# Mutating a minibinder against a peptidyl-prolyl cis-trans isomerase

The target is a peptidyl-prolyl cis-trans isomerase.

Target sequence: MRKEKTLALLVALFSLCLFSCSEDNGGNDEFENWQERNETYFNNLYNKAKNSGDAKWKTFKSWSLQEAAATAVDDHIVVEVLTEGSGTDNPLFTDSVKVHYRGNLMPTASYPNGLQFDSSWLGEYNLSTMLPVKAKTGGFINGFTTALMQMHTGDRWRIYIPAALAYAGEKNKGLIPPYSTLVFDVTLVSFWN

Starting binder: SDEEMKIYMAIIRIIAKKTGLSLKEIMAQLQEYAKELKKQFKEELAKAAASGGDKEEAKVTKKYFRKMQQVDQLFVAAQKLLAEEKAAQ

Every structure and every change in binding described here comes from prediction, with nothing measured.

1. I11E puts a charged glutamate in the binder's first helix, replacing an isoleucine that rests against target L16. Where does this candidate stand relative to the starting binder, our working design? Level with it in predicted binding, so I11 stays. The glutamate lies against target C17, while binder E32 gains a salt bridge to target K3 and binder L74 meets target F14. These additions may offset the lost hydrophobic contact.

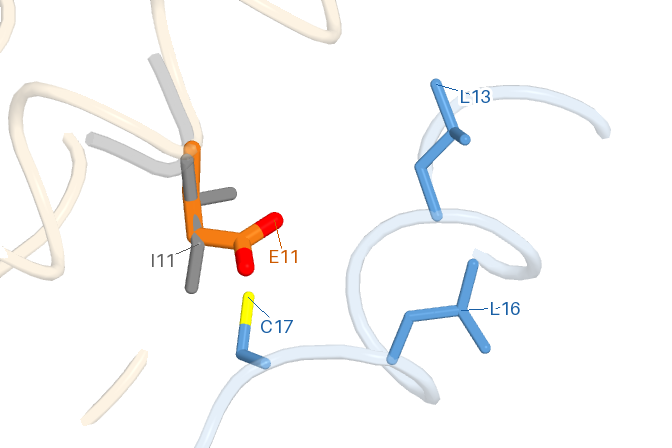
I11E beside target L13, L16 and C17, with the old side chain in gray, the new one in orange and target residues in blue. The close-ups each come from a single predicted structure, whose polar contacts are dashed; the description keeps to bonds found in a majority of the models.

2. K38, in the binder's second helix, forms a salt bridge with target D118 and a hydrogen bond to the backbone of target S119. Does K38A improve binding? No, the prediction is roughly neutral, and the lysine stays. Alanine makes no lasting contact, and the binder shifts, losing two contacts elsewhere while gaining others along target L122 to E124. The lysine's bonds seem dispensable, perhaps because water competes for such polar groups.

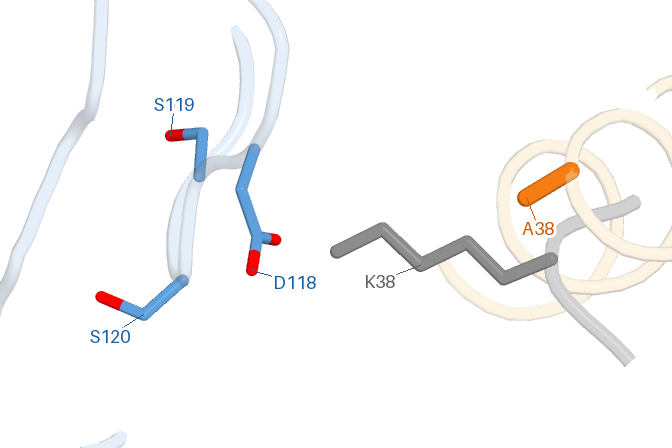
K38A with target D118, S119 and S120.

3. Binder L30, also in the second helix, only grazes target L122. Does L30K bring about stronger binding than the working design's? No, predicted binding weakens sharply, and the mutation is dropped. The candidate cannot be placed reliably on the target, so there are no new contacts to read. One possibility is that lysine brings a charge into a hydrophobic spot needed for the binder's fold or its fit.

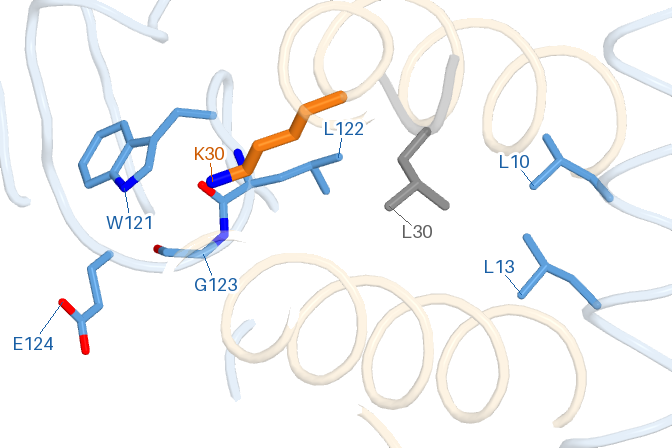
L30K laid onto the working design's pose, with target L10, L13 and W121 to E124.

4. Y33L swaps a second-helix tyrosine, which leans on target L10, for a smaller leucine. Is that good or bad for binding? Neither, by prediction, so Y33 remains. Leucine finds no regular partner. Binder Q31 loses its hydrogen bond to target T129, but packing increases along the target's L122 to E124 loop, which may make up the difference.

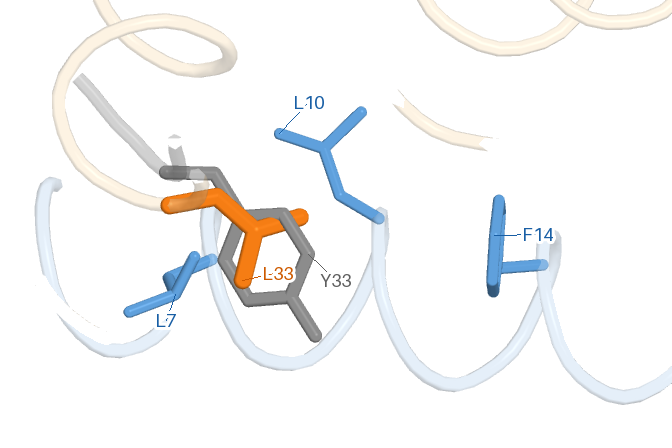
Y33L with target L7, L10 and F14.

5. L45T makes a second-helix position smaller and more polar, where leucine just brushes target G174. Would you call it a gain, a loss or neutral? Neutral for computed binding, and the working design stands. Threonine has no persistent contact with the target, suggesting that the leucine's light touch contributes little.

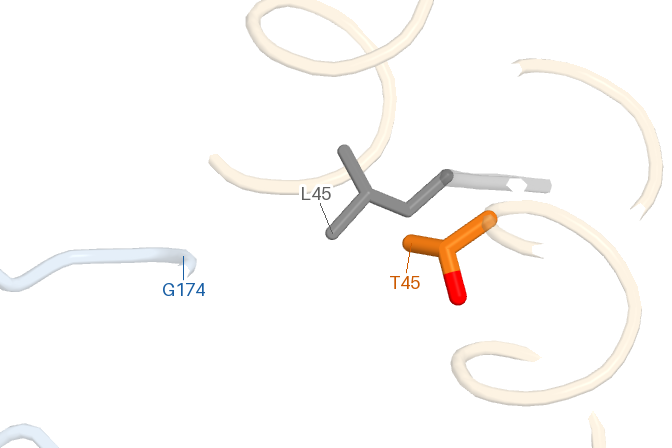
L45T with target G174.

6. R66, in the binder's third helix, makes faint contact with target E23, and R66K preserves its positive charge. If you were ordering this candidate, should you expect better or worse binding? Neither; it is predicted to be about the same, and R66 stays. Lysine settles against target D24, so one basic residue near an acidic stretch probably serves as well as the other.

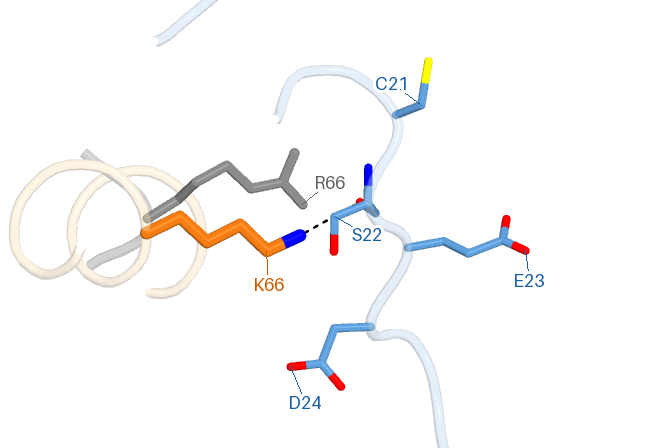
R66K with target C21, S22, E23 and D24.

7. V76I adds one carbon to a third-helix valine that sits against target G123. Where does that leave binding relative to the working design? Level, as modelled, so the valine is retained. Isoleucine meets the same glycine, and binder R66 now lies against target E23 and D24. The site appears to accept either branched side chain.

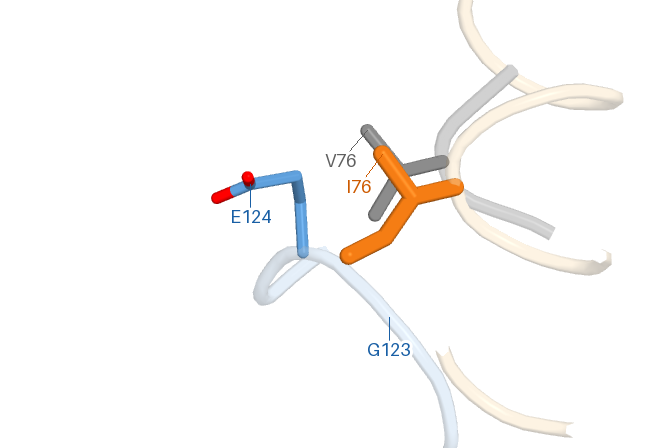
V76I with target G123 and E124.

8. From the second helix, binder Q31 forms a hydrogen bond to the backbone of target T129. Does shortening it with Q31S improve binding? No, predicted binding hardly changes, and the mutation is set aside. Serine gives up the bond and only skims target L122, which suggests that this bond alone is worth little.

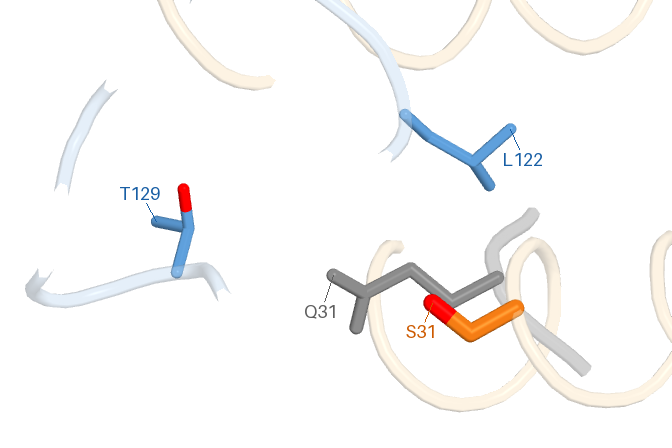
Q31S with target L122 and T129.

9. R66F puts an aromatic ring in place of the binder arginine that lightly touches target E23. Does stronger binding result? No, computed binding matches that of the working design, which is kept. Phenylalanine makes only glancing contact with target S22. With arginine, lysine and phenylalanine faring alike, charge at this position seems unimportant.

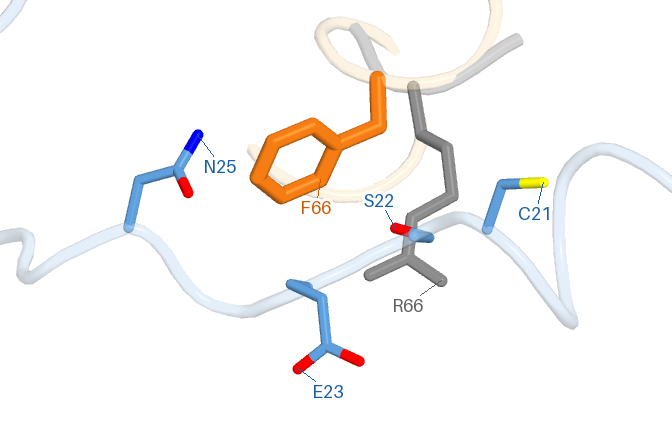
R66F with target C21, S22, E23 and N25.

10. K35Q removes the charge from a second-helix lysine that has no stable partner on the target. Good or bad for binding? The prediction says neither, and K35 stays. Glutamine just reaches target L131, while binder I7 meets target F19 and binder T61 meets target G174. Extra contacts evidently need not add up to a predicted gain.

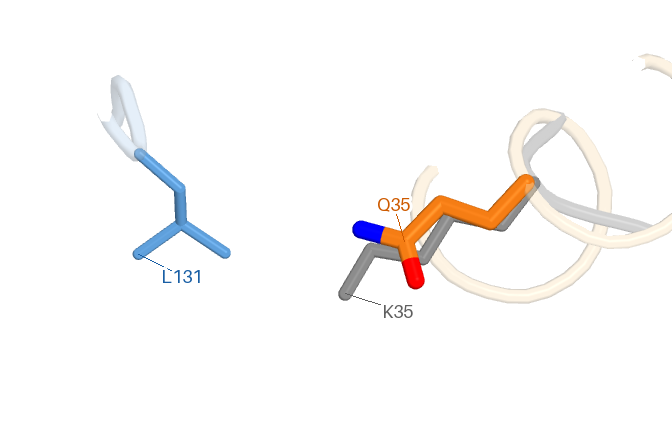
K35Q with target L131.

11. Binder D72, in the third helix, hydrogen-bonds to the backbone of target G123, and D72N turns its acid into an amide. Gain, loss or neutral? Predicted binding is unchanged, so the aspartate remains. Asparagine keeps the bond, which probably needs no charge. The binder also shifts, bringing its E4, I7 and Y33 against target F19, L18 and A8, respectively.

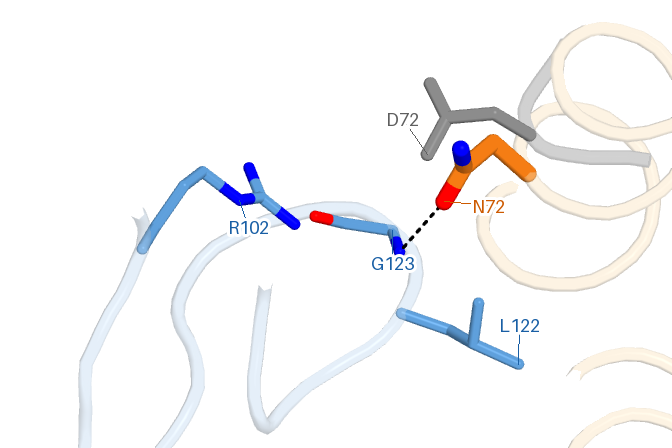
D72N with target R102, L122 and G123.

12. F75D replaces a third-helix phenylalanine, which lies against target L122, with a short acid. Before ordering it, would you bet on better or worse binding? Much worse, according to the prediction, and F75 stays. No dependable bound arrangement emerges. The likely cause is the loss of a broad hydrophobic surface, together with the cost of holding a charge against a leucine.

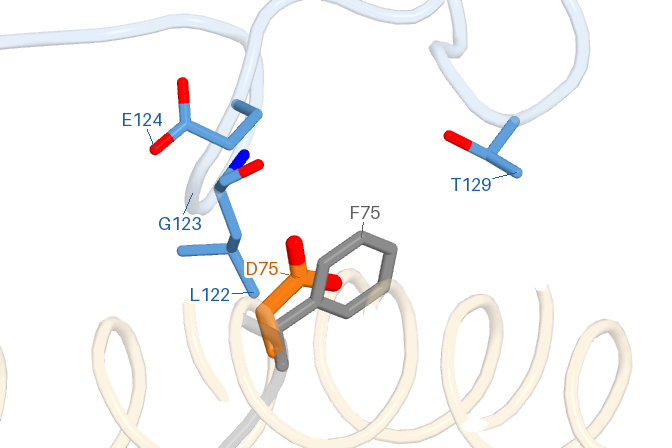
F75D with target L122, G123, E124 and T129.

13. L74A trims the neighbouring binder leucine, which touches target L13, to a methyl group. Where does this candidate stand against the working design? Ahead in predicted binding, and it becomes the working design. The binder repositions and its A74 meets target F14, while its Q29, L30 and Y33 gain contacts with target K3, L10 and L7, respectively. The smaller side chain may let the target's hydrophobic helix settle more closely against the binder.

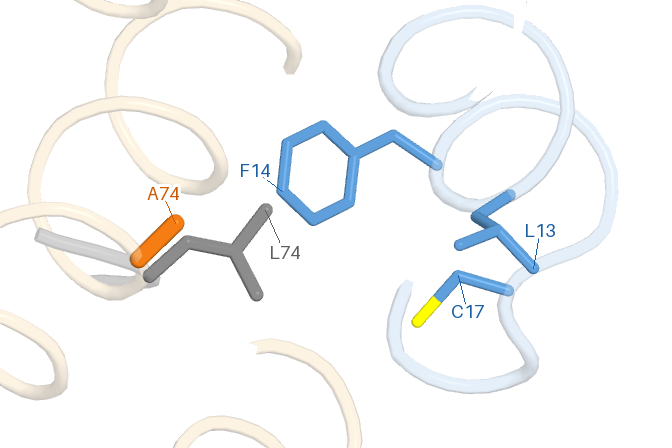
L74A with target L13, F14 and C17.

14. With L74A in place, Q31R puts a longer, charged side chain where binder Q31 bonds to the backbone of target T129. Does it improve binding? Yes, by prediction, and it is carried forward. Arginine keeps the bond and also lies against target L131. Binder V76 gains target E124, although the contacts of binder Q29 and L30 with target K3 and L10 disappear. Since serine loses the bond without penalty, the benefit plausibly comes from the added reach to L131.

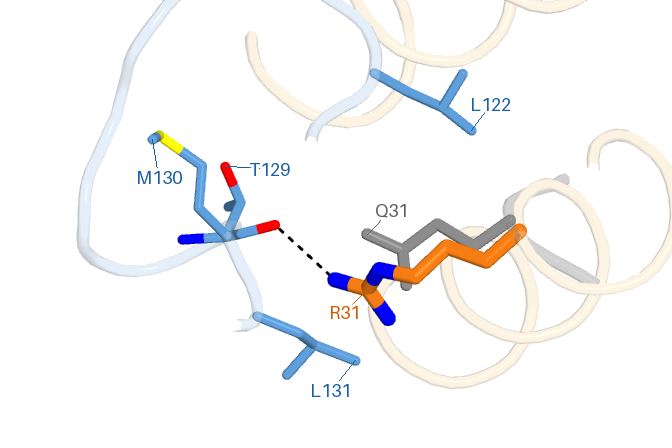
Q31R with target L122, T129, M130 and L131.

15. I7L moves the branch point of a first-helix side chain that rests on target F19. Does it bind more strongly than the Q31R/L74A working design? No, the two match in modelled binding, and I7 stays. Leucine brushes target C17 and L18 instead, so the exact fit here seems to matter little.

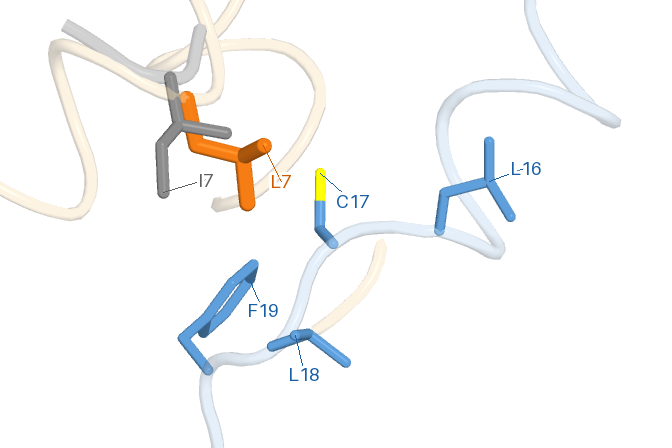
I7L with target L16, C17, L18 and F19.

16. E36I makes a second-helix position hydrophobic, where glutamate has no consistent contact with the target. Is this good or bad for binding? Neither, as computed, and E36 remains. Isoleucine only grazes target L7, probably burying too little surface to help.

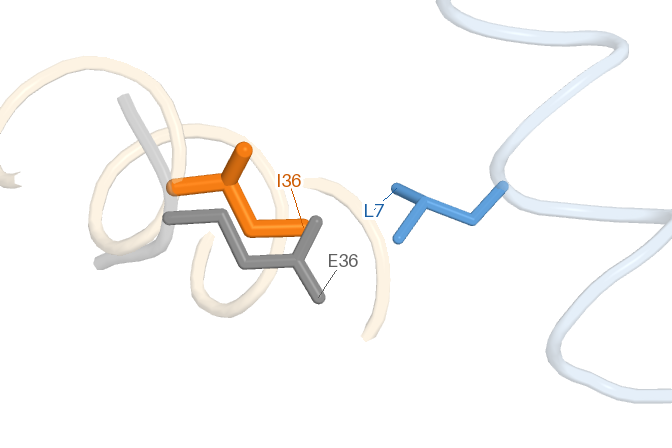
E36I with target L7.

17. F65L exchanges a ring for a smaller, branched side chain in the third helix, where phenylalanine contacts target L115 and L175. Would you call it a gain, a loss or neutral? A predicted gain, and it joins the working design. Leucine keeps both partners, and binder D72 gains a salt bridge to target R102. The local contacts do not explain the improvement, though less bulk may allow that charge pair to form.

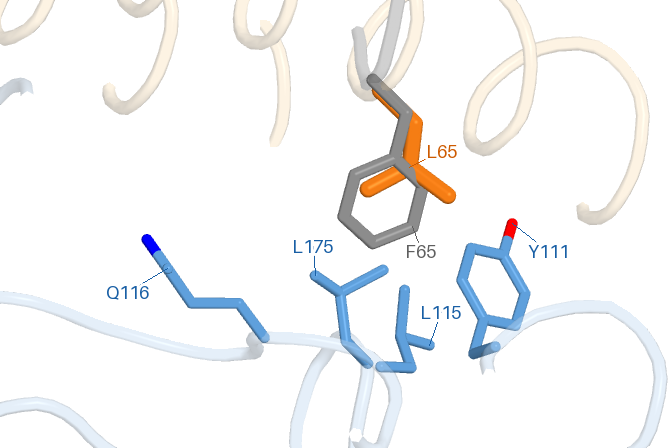
F65L with target Y111, L115, Q116 and L175.

The best design overall is Q31R/F65L/L74A, which is predicted to bind far better than the starting binder, with a confidently modelled interface.

Final binder: SDEEMKIYMAIIRIIAKKTGLSLKEIMAQLREYAKELKKQFKEELAKAAASGGDKEEAKVTKKYLRKMQQVDQAFVAAQKLLAEEKAAQ

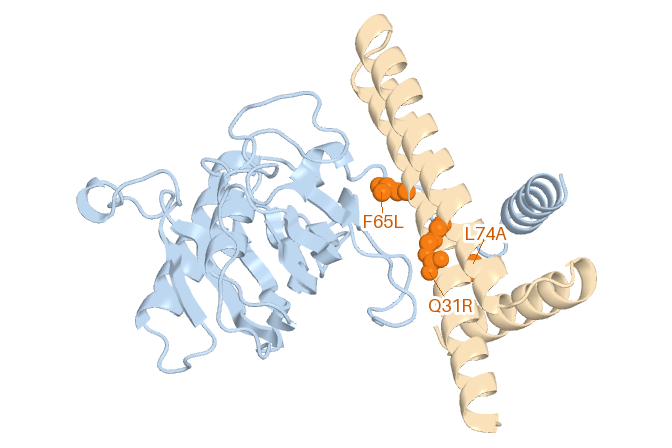
The whole final complex, with the target in pale blue, the binder in pale orange and the side chains of Q31R/F65L/L74A as orange spheres.

So what does this target want from a binder? Around its L122 to L131 stretch, the predictions favor hydrophobic packing flanked by hydrogen bonds. Binder A34, V71 and F75 gather around target L122, while binder R31, D72 and Q79 bond to the target backbone at T129, G123 and E124. At binder position 31, an arginine that also reaches target L131 does best.

At two other hydrophobic sites, the predictions favor less bulk. Alanine suits binder position 74 against target F14, with binder I11, I15, L30 and Y33 lining the same target helix. Leucine suits binder position 65 against target L115 and L175. Binder D72 then pairs with target R102, though the need for its charge is untested in that setting.

What the predictions argue against is putting lysine at binder position 30 or aspartate at 75, so both are best kept hydrophobic, even though L30 at first scarcely meets the target. The mutations tried at binder positions 7, 11, 33, 35, 36, 38, 45, 66, 72 and 76 leave predicted binding about the same, so a contact gained or lost is, by itself, a poor reason to choose a side chain.